# Nanobody substitutions at the surface of a BrnT family toxin

A lone phenylalanine stands out in this site on a bacterial BrnT family toxin. It lies on a strand, with isoleucine and arginine side chains nearby, and polar loops and a helix make up the rest of the surface.

The target sequence was: MKIAGFDWDEGNWPKCGKHGVSRDEIEQVLLGTPAVMPDSTQDEPRMRAIGKTDVGRYAFLVFMLRKKDEKTWLRPISARYMHQKEVSHYENQI

The starting nanobody sequence was: DVQLVESGGGLVQPGGSLRLSCVASGFSISRYAVGWVRQAPGKGLEWVSEITFLGVDFYADSVKGRFAISRDNAKNTLYLQMNRLKPEDTAVYYCARGELFYGDIDYAGQGTQVTVSS

Modelled complex:
């Protein structure tokens, strides 16, 4: 799947950054190699991901795929840094 | 449709125990952050406990050592074991899906009343 870019508007920004993760960091995580969790329902449009910023800080993101002009866009919904207890747990599983 | 249905509340004396249950439908409880918030009479919502989507559990300081959160993925059910209950634990307890510590509630149930008094 080819991603055309990020879908940002007043509906998701600055709301997506309310927990202190910058827009740049959100994009760094999603453009990297994030671990994307499978959904529990067939119709859930929201996807969940763990990844690192460029400086190596773990973040947990919620995002959607948006189809626009026959292209797929990433629409971030929320983001937070991971608590150290969560980071340790995750790293023990990979 | 996402639903969360709490049960197990009731009247209990100080020092007593209760086990709350929350049956989830419309999603797999093992794949989302889920937990408990409560509302005491005349007060706002207070975060109580949460299992993150990674399966790591957290507790508010006021309940650490007394409450234990757990889940049964086969029954799609979240539990809160409440021990050594105090009058200040009196509240309506809500099961919820979301990043509850951060105040992000996706869905919540209708609540179950817990009353701790002599």
């Amino acid at each position: 799947m080819k991603i055309a870019g990020f879908d940002w508007d007043e509906g998701n920004w600055p709301k997506c950054g309310k927990h202190g993760v910058s827009r740049d960091e959100i994009e760094q995580v999603l453009l990297g190699t994030p671990a994307v969790m499978p959904d529990s329902t067939q119709d859930e449009p929201r996807m969940r991901a763990i990844g690192k910023t460029d400086v190596g800080r773990y973040a947990f993101l919620v995002f959607m795929l948006r189809k626009k002009d026959e292209k797929t866009w990433l629409r971030p919904i929320s983001a937070r840094y991971m608590h150290q207890k969560e980071v340790s747990h995750y790293e023990n599983q990979i | 449709d996402v639903q969360l249905v709490e049960s197990g509340g009731g009247l209990v004396q100080p020092g007593g125990s209760l086990r709350l249950s929350c049956v989830a439908s419309g999603f797999s409880i093992s794949r989302y952050a889920v937990g408990w918030v409560r509302q005491a009479p005349g007060k706002g919502l207070e975060w109580v406990s949460e299992i993150t989507f990674l399966g790591v559990d957290f507790y508010a300081d006021s309940v650490k050592g007394r409450f234990a959160i757990s889940r049964d993925n086969a029954k799609n059910t979240l539990y809160l074991q409440m021990n050594r209950l105090k009058p200040e634990d009196t509240a309506v307890y809500y099961c919820a899906r979301g990043e509850l510590f951060y105040g992000d509630i996706d869905y919540a149930g209708q609540g179950t009343q817990v009353t701790v008094s002599s």

However reasonable they seem, the structures and binding effects described here were computed, not measured. Numbering runs sequentially along each chain and follows no antibody scheme. Each design was made from, and compared with, the best sequence up to that point, called the parent sequence.

## 1. Tyr32Arg

Tyr32Arg had essentially no predicted effect on binding. It exchanged an aromatic ring in the nanobody's first binding loop, CDR1, for a flexible, positively charged side chain. Neither this design nor the starting nanobody could be placed reliably on the target, so there were no contacts to interpret. The starting nanobody remained the parent sequence.

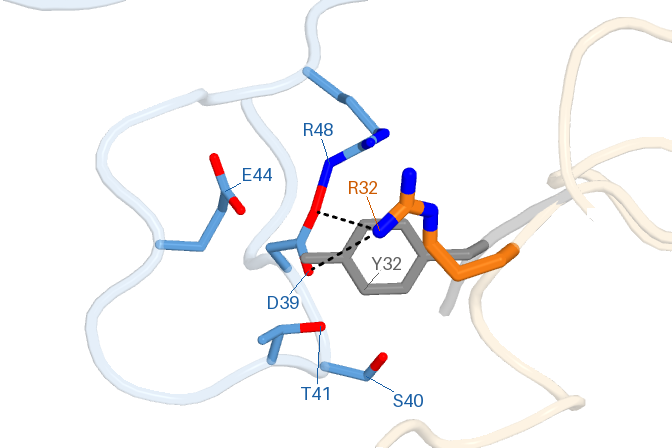
Tyr32Arg is shown with the old side chain in gray, the new one in orange, and target residues Asp39, Ser40, Thr41, Glu44 and Arg48 in blue. Each close-up shows one of several predicted models, with close polar atoms joined by dashes; the text follows the consensus of the predictions, so the two can differ.

## 2. Leu54Val

Leu54Val was predicted to improve binding greatly. With this shorter side chain in the second binding loop, CDR2, the model settled into a defined complex. Val54 rested against Glu86 and Tyr90 on the target's helix, and its backbone formed a hydrogen bond to target His89.

Valine is compact and branches close to the backbone, so it may have fitted the helix more easily than leucine, although there was no reliable leucine complex for comparison. The substitution was carried forward.

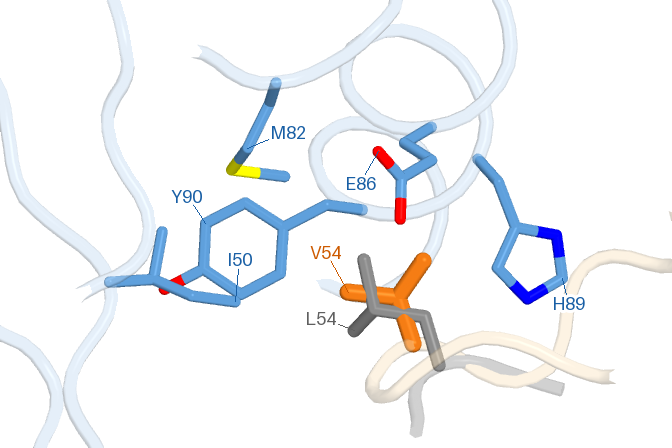
Leu54Val is shown among target residues Ile50, Met82, Glu86, His89 and Tyr90.

## 3. Phe53Tyr

Phe53Tyr left predicted binding about where it was. In CDR2, Phe53 had lain against the target's Met37, Arg48, Ile50 and Phe60, a largely hydrophobic patch. Tyrosine kept these contacts except for Ile50. Elsewhere, binder Val54 stopped packing against target His89, and binder Glu99 against target Arg80. The added hydroxyl found no hydrogen-bond partner on the target and seemed merely tolerated, so it was not kept.

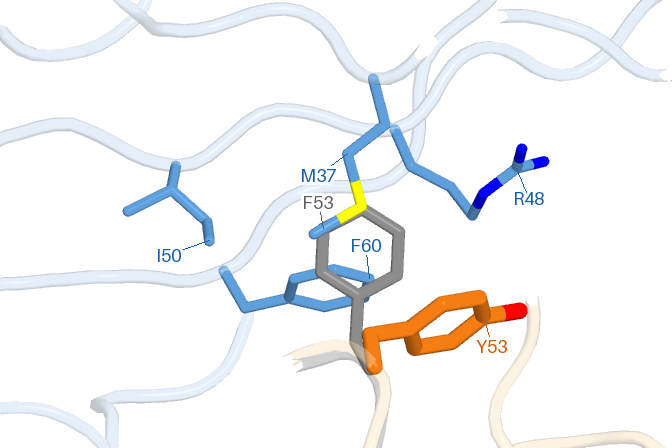
Phe53Tyr appears beside target residues Met37, Arg48, Ile50 and Phe60.

## 4. Tyr107Arg

For Tyr107Arg, the predicted effect was neutral. Tyr107, at the end of the third binding loop, CDR3, had made no persistent contact with the target. Arginine brought a positive charge near target Arg46. Such a pairing can repel, but a flexible side chain at the rim of an interface may be screened by water. The parent sequence was unchanged.

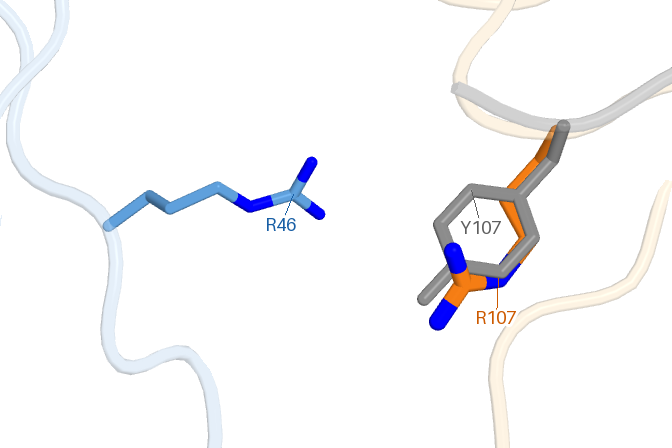
Tyr107Arg is drawn with target Arg46.

## 5. Ser28Thr

Ser28Thr made little difference to predicted binding. In CDR1, Ser28 had only grazed target Ser40, whereas Thr28 formed a hydrogen bond to it through the binder's backbone. A backbone bond does not depend directly on threonine's extra methyl group, and this one brought no evident gain. Serine was retained.

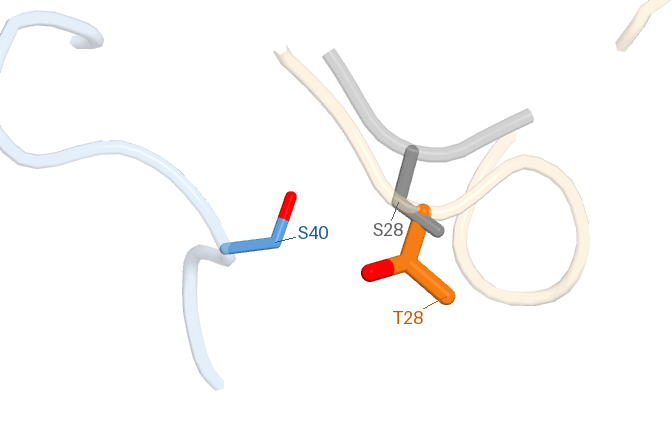
Ser28Thr is shown next to target Ser40.

## 6. Arg31Glu + Tyr32Gln

The predicted effect of Arg31Glu + Tyr32Gln was strongly positive. In CDR1, Arg31 had hydrogen-bonded to the backbone of target Pro38 and leaned on Ser40. Glu31 lay along the target loop from Pro38 to Ser40 and hydrogen-bonded to the backbone and side chain of Ser40, while its own backbone bonded to target Arg48. Gln32 preserved tyrosine's hydrogen bond to target Asp39 and replaced packing against Arg48 with a hydrogen bond. Binder Arg97 also gained a bond to target Thr41, although Val54 lost its packing against target His89.

This polar network apparently outweighed the cost of placing Glu31 near the similarly charged Asp39. Because the substitutions arrived together, neither could be credited alone. Both entered the parent sequence.

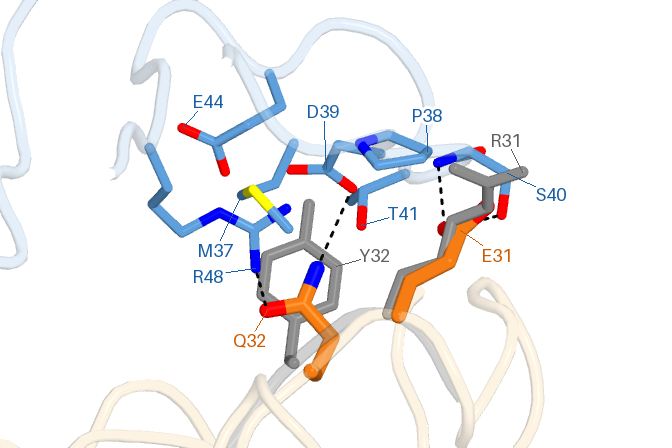
Arg31Glu + Tyr32Gln is shown with target residues Met37 through Thr41, Glu44 and Arg48.

## 7. Glu99Ile

Glu99Ile was predicted to impair binding severely. From CDR3, Glu99 had pressed against target Phe60 and Arg80 and formed a salt bridge with that arginine. With isoleucine, the nanobody no longer had a dependable position on the target. A hydrophobic side chain might look suitable beside Phe60, but it cannot pair with Arg80's charge, which was probably the greater need. Glutamate stayed.

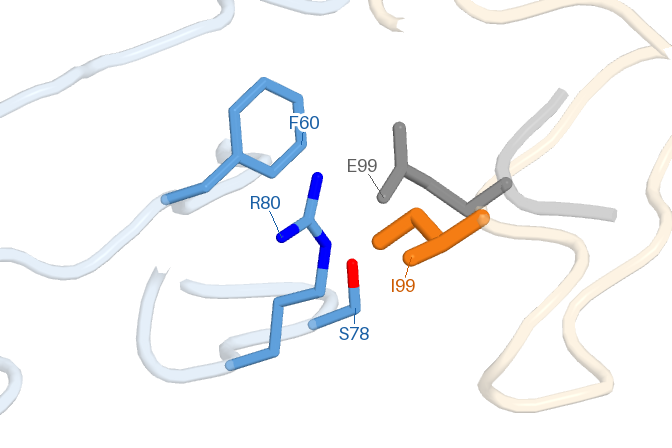
Glu99Ile appears with target residues Phe60, Ser78 and Arg80.

## 8. Glu31Ser

Glu31Ser had a negative predicted effect. Serine still hydrogen-bonded to target Ser40, but it lost glutamate's packing along Pro38 to Ser40, the bond to the Ser40 backbone and the backbone bond to target Arg48. Removing the negative charge beside target Asp39 did not compensate, which suggested that glutamate's reach and hydrogen bonding mattered more than the repulsion. The parent sequence kept Glu31.

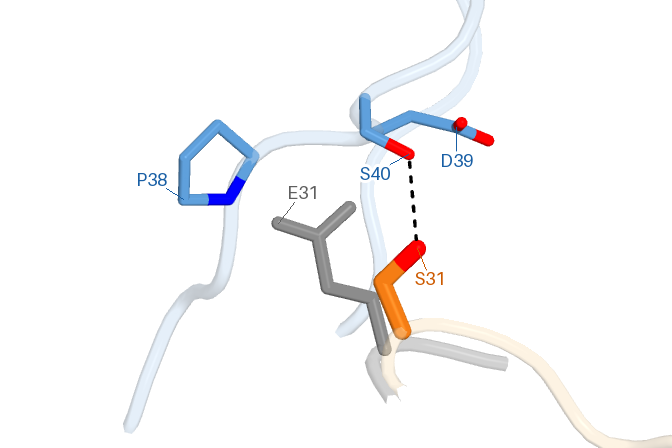
Glu31Ser is drawn beside target residues Pro38, Asp39 and Ser40.

## 9. Phe58Asn

With Phe58Asn, the predicted effect was strongly negative. Phe58, at the far end of CDR2, had covered target His83, Lys85 and Glu86 around the start of the helix. The asparagine design yielded no trustworthy complex and was dropped. Even charged residues offer carbon-rich surfaces to an aromatic ring, and a small polar amide probably could not cover them in the same way.

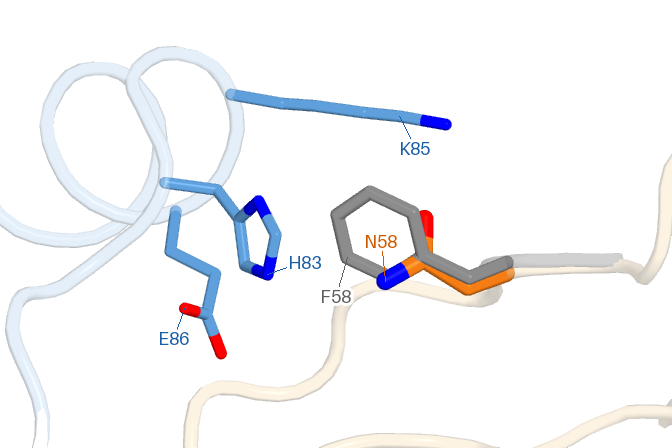
Phe58Asn is shown with target residues His83, Lys85 and Glu86.

## 10. Gln32Trp + Val54Asn

Together, Gln32Trp + Val54Asn were predicted to impair binding greatly. Trp32 kept a hydrogen bond to target Asp39, added one to Thr41 and lay against Asp39, Glu44 and Arg48, but lost glutamine's bond to Arg48. Asn54 bonded to the backbone of target Glu86, retained the backbone bond to His89 and packed there, giving up valine's packing against Glu86 and Tyr90.

Nearby binder residues also changed: Ser28 lost its backbone bond to target Ser40, while Thr52 lost its hydrogen bond to target Glu86 and Val56 its packing against it. The new contacts may have come at the cost of unseating both loops, though the blame could not be divided. Neither substitution was kept.

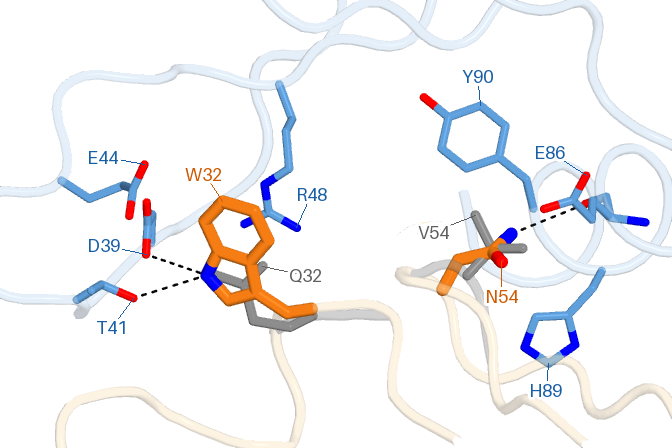
Gln32Trp + Val54Asn is shown with target residues Asp39, Thr41, Glu44, Arg48, Glu86, His89 and Tyr90.

## 11. Val56Lys

Val56Lys had a large negative effect on predicted binding. In CDR2, Val56 had nestled against Lys85, Glu86 and His89 of the target's helix. The lysine design could not be positioned with confidence. Although lysine might in principle have paired with Glu86, its length and its charge near target Lys85 probably suited this close fit poorly. Valine remained.

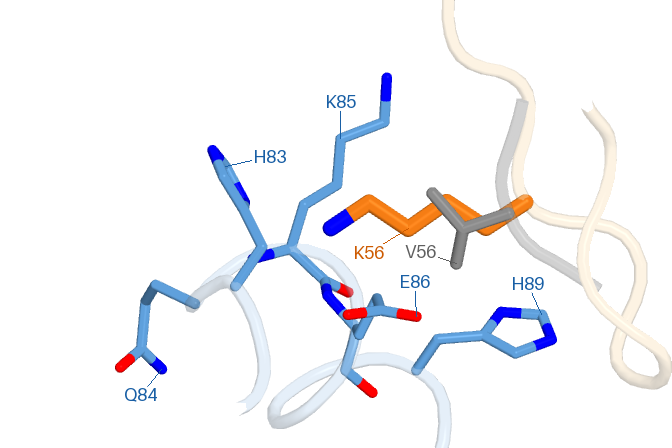
The Val56Lys design is laid onto the parent sequence's pose, with target residues His83 through Glu86 and His89 drawn.

## 12. Glu31Tyr

Glu31Tyr was predicted to impair binding. Where glutamate had followed the target loop and made hydrogen bonds to Ser40 and Arg48, tyrosine only brushed target Pro38. Its bulky ring seemed unable to reproduce the carboxylate's bonding geometry. With both a smaller and a larger replacement faring worse, size alone was an unlikely explanation. The parent sequence stood.

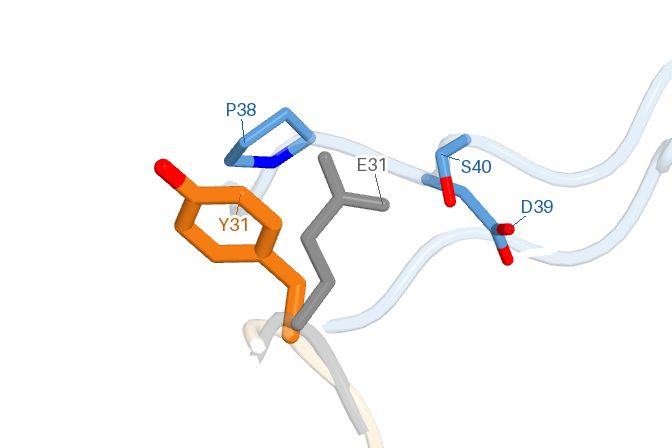
Glu31Tyr appears alongside target residues Pro38, Asp39 and Ser40.

## 13. Gly26Thr + Glu31His

The predicted effect of Gly26Thr + Glu31His was negative. Gly26 had made glancing contact with target Ser40, Thr41 and Gln42, while threonine made no lasting contact. His31 rested on Ser40 without any of glutamate's hydrogen bonds. Also lost were the bonds from binder Ser28 to target Ser40 and from binder Gln32 to target Asp39, along with Val54's packing against target Tyr90.

The result fitted the earlier losses at position 31, but replacing a flexible glycine could also have altered CDR1. The two causes were not separated, and the design was set aside.

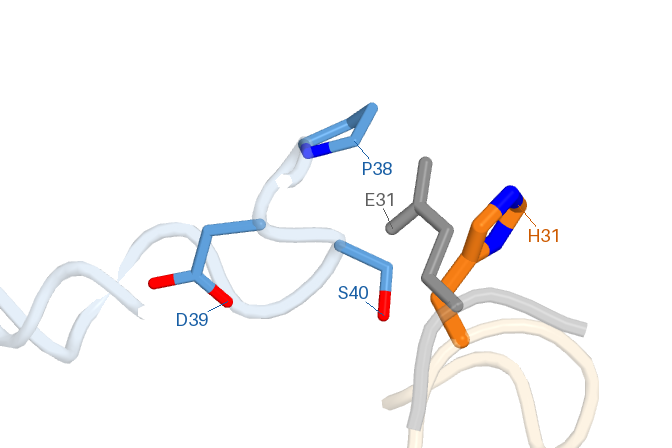
Glu31His is shown with target residues Pro38, Asp39 and Ser40.

## 14. Phe53Leu + Val54Ile

Phe53Leu + Val54Ile was predicted to impair binding sharply. Phe53 had contacted target Met37, Ile50 and Phe60, of which leucine reached only Phe60. Ile54 packed against target Ile50, Phe60, Met82 and Glu86, but lacked valine's contact with Tyr90 and its backbone bond to His89. In CDR1, Ser28 lost its bond to target Ser40, and Glu31 no longer sat against target Asp39.

Though chemically conservative, the pair appeared to draw position 54 from the helix toward the strands and disturb the wider fit. Neither substitution was tested alone, and neither was carried forward.

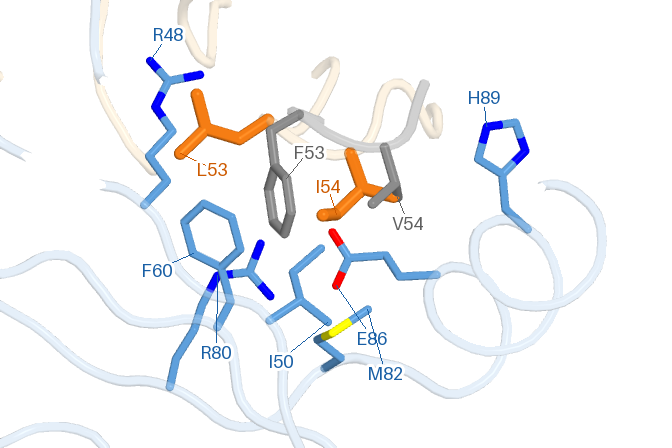
Phe53Leu + Val54Ile is drawn among target residues Arg48, Ile50, Phe60, Arg80, Met82, Glu86 and His89.

## 15. Thr52Ile

For Thr52Ile, the predicted effect was strongly negative. In CDR2, Thr52 had both packed against and hydrogen-bonded to target Glu86. No well-defined complex emerged with isoleucine, which shares threonine's branching but is larger and has no hydroxyl. It probably left the Glu86 carboxylate facing a nonpolar group in place of a hydrogen-bond donor. Threonine was retained.

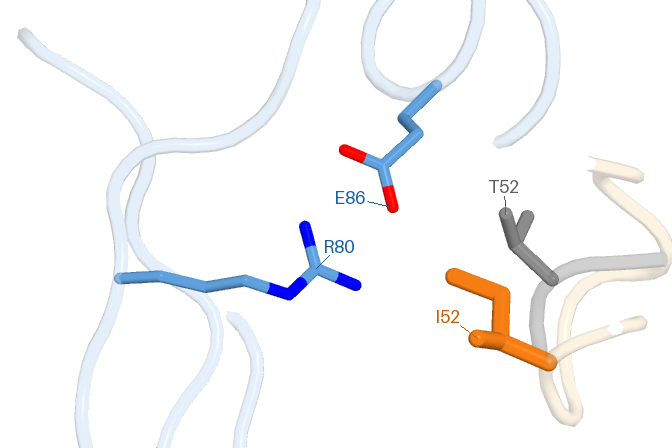
Thr52Ile appears with target residues Arg80 and Glu86.

## 16. Phe53Ile

Phe53Ile was predicted to improve binding. Isoleucine stayed against target Phe60 but gave up phenylalanine's contacts with Met37 and Ile50, so the contacts did not explain the gain. A compact, branched side chain may have let CDR2 sit with less strain.

Leucine in design 14 had likewise touched only Phe60, so that design's large loss more likely arose from Val54Ile, leucine's different shape or their combination. Phe53Ile joined the parent sequence.

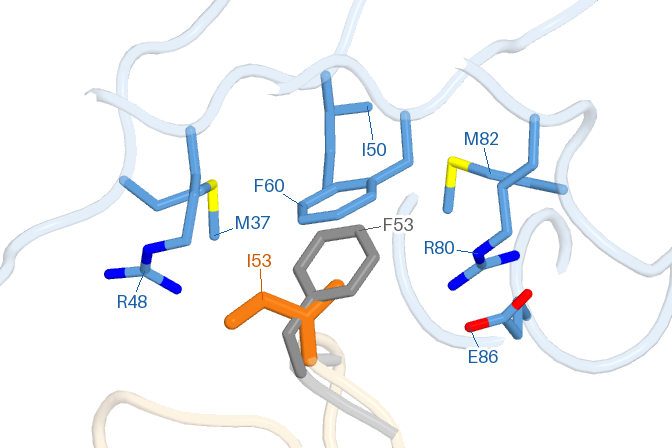
Phe53Ile is shown among target residues Met37, Arg48, Ile50, Phe60, Arg80, Met82 and Glu86.

## 17. Glu31Tyr with Ile53 in place

Glu31Tyr, repeated in the new parent sequence, had a strongly negative predicted effect. This time tyrosine lay against target Pro38 and Ser40 and kept the backbone bond to Arg48, but it again lacked glutamate's hydrogen bonds to Ser40.

Other binder residues regrouped around target Ser40: Phe27 packed against it, Gln32 bonded to it, and Ser28 exchanged its earlier bond for one between the backbones. Meanwhile, Gln32 lost its bond to target Asp39, and binder Arg97 its bond to target Thr41. The rearrangement apparently could not replace the network around glutamate, and the substitution was not kept.

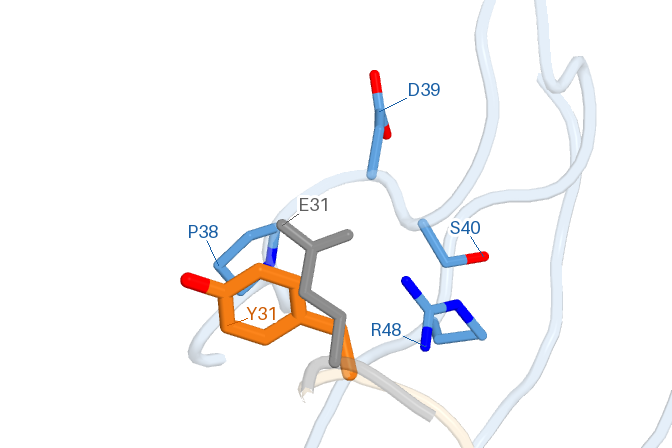
Glu31Tyr is drawn with target residues Pro38, Asp39, Ser40 and Arg48.

## The final design and what the predictions favored

Design 16 was the best overall, carrying Arg31Glu + Tyr32Gln + Phe53Ile + Leu54Val. It was predicted to bind far better than the starting nanobody, and its interface was modelled with confidence.

Its sequence was: DVQLVESGGGLVQPGGSLRLSCVASGFSISEQAVGWVRQAPGKGLEWVSEITIVGVDFYADSVKGRFAISRDNAKNTLYLQMNRLKPEDTAVYYCARGELFYGDIDYAGQGTQVTVSS

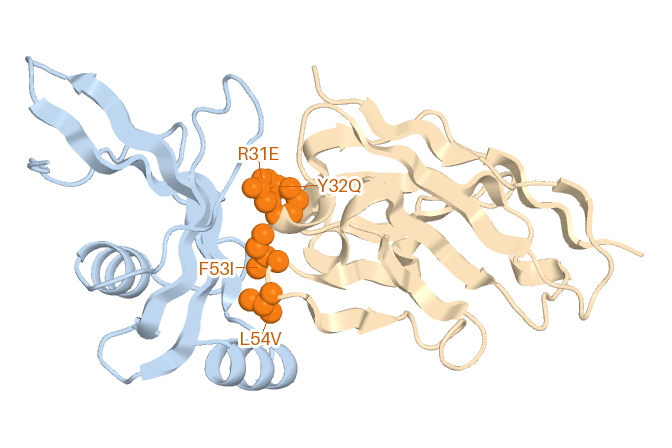
The whole final complex is shown with the target in pale blue, the binder in pale orange and the side chains that differ from the start as orange spheres.

Along the target loop from Pro38 to Thr41, the predictions favored polar side chains able to form hydrogen bonds. Binder Glu31 engaged target Ser40 and fared better than serine or tyrosine, as well as histidine in a paired substitution. Binder Gln32 bridged target Asp39 and Arg48, although its own contribution was never isolated.

Against the target's helix, they favored a close fit from CDR2: a hydroxyl at position 52 for target Glu86, compact valines at 54 and 56, and an aromatic ring at 58. Position 53, facing target Phe60, accepted phenylalanine or tyrosine but did best with isoleucine.

In CDR3, the model paired opposite charges. Binder Glu99 with target Arg80 was the only salt bridge probed by substitution. Binder Arg97, Asp104 and Asp106 paired with target Glu44, Lys18 and Arg46, respectively, and binder Tyr102 lay against target His19 and Arg80, but their importance went untested. The substitutions at positions 28 and 107 made little difference.

The predictions argued against putting hydrophobic residues in place of the polar partners at 31, 52 and 99, a long positive side chain at 56, or a small polar one at 58, and they suggested caution with anything larger than valine at 54. Overall, they favored a binder that hydrogen-bonded to the loop, fitted snugly against the helix and Phe60, and met Arg80 with a negative charge.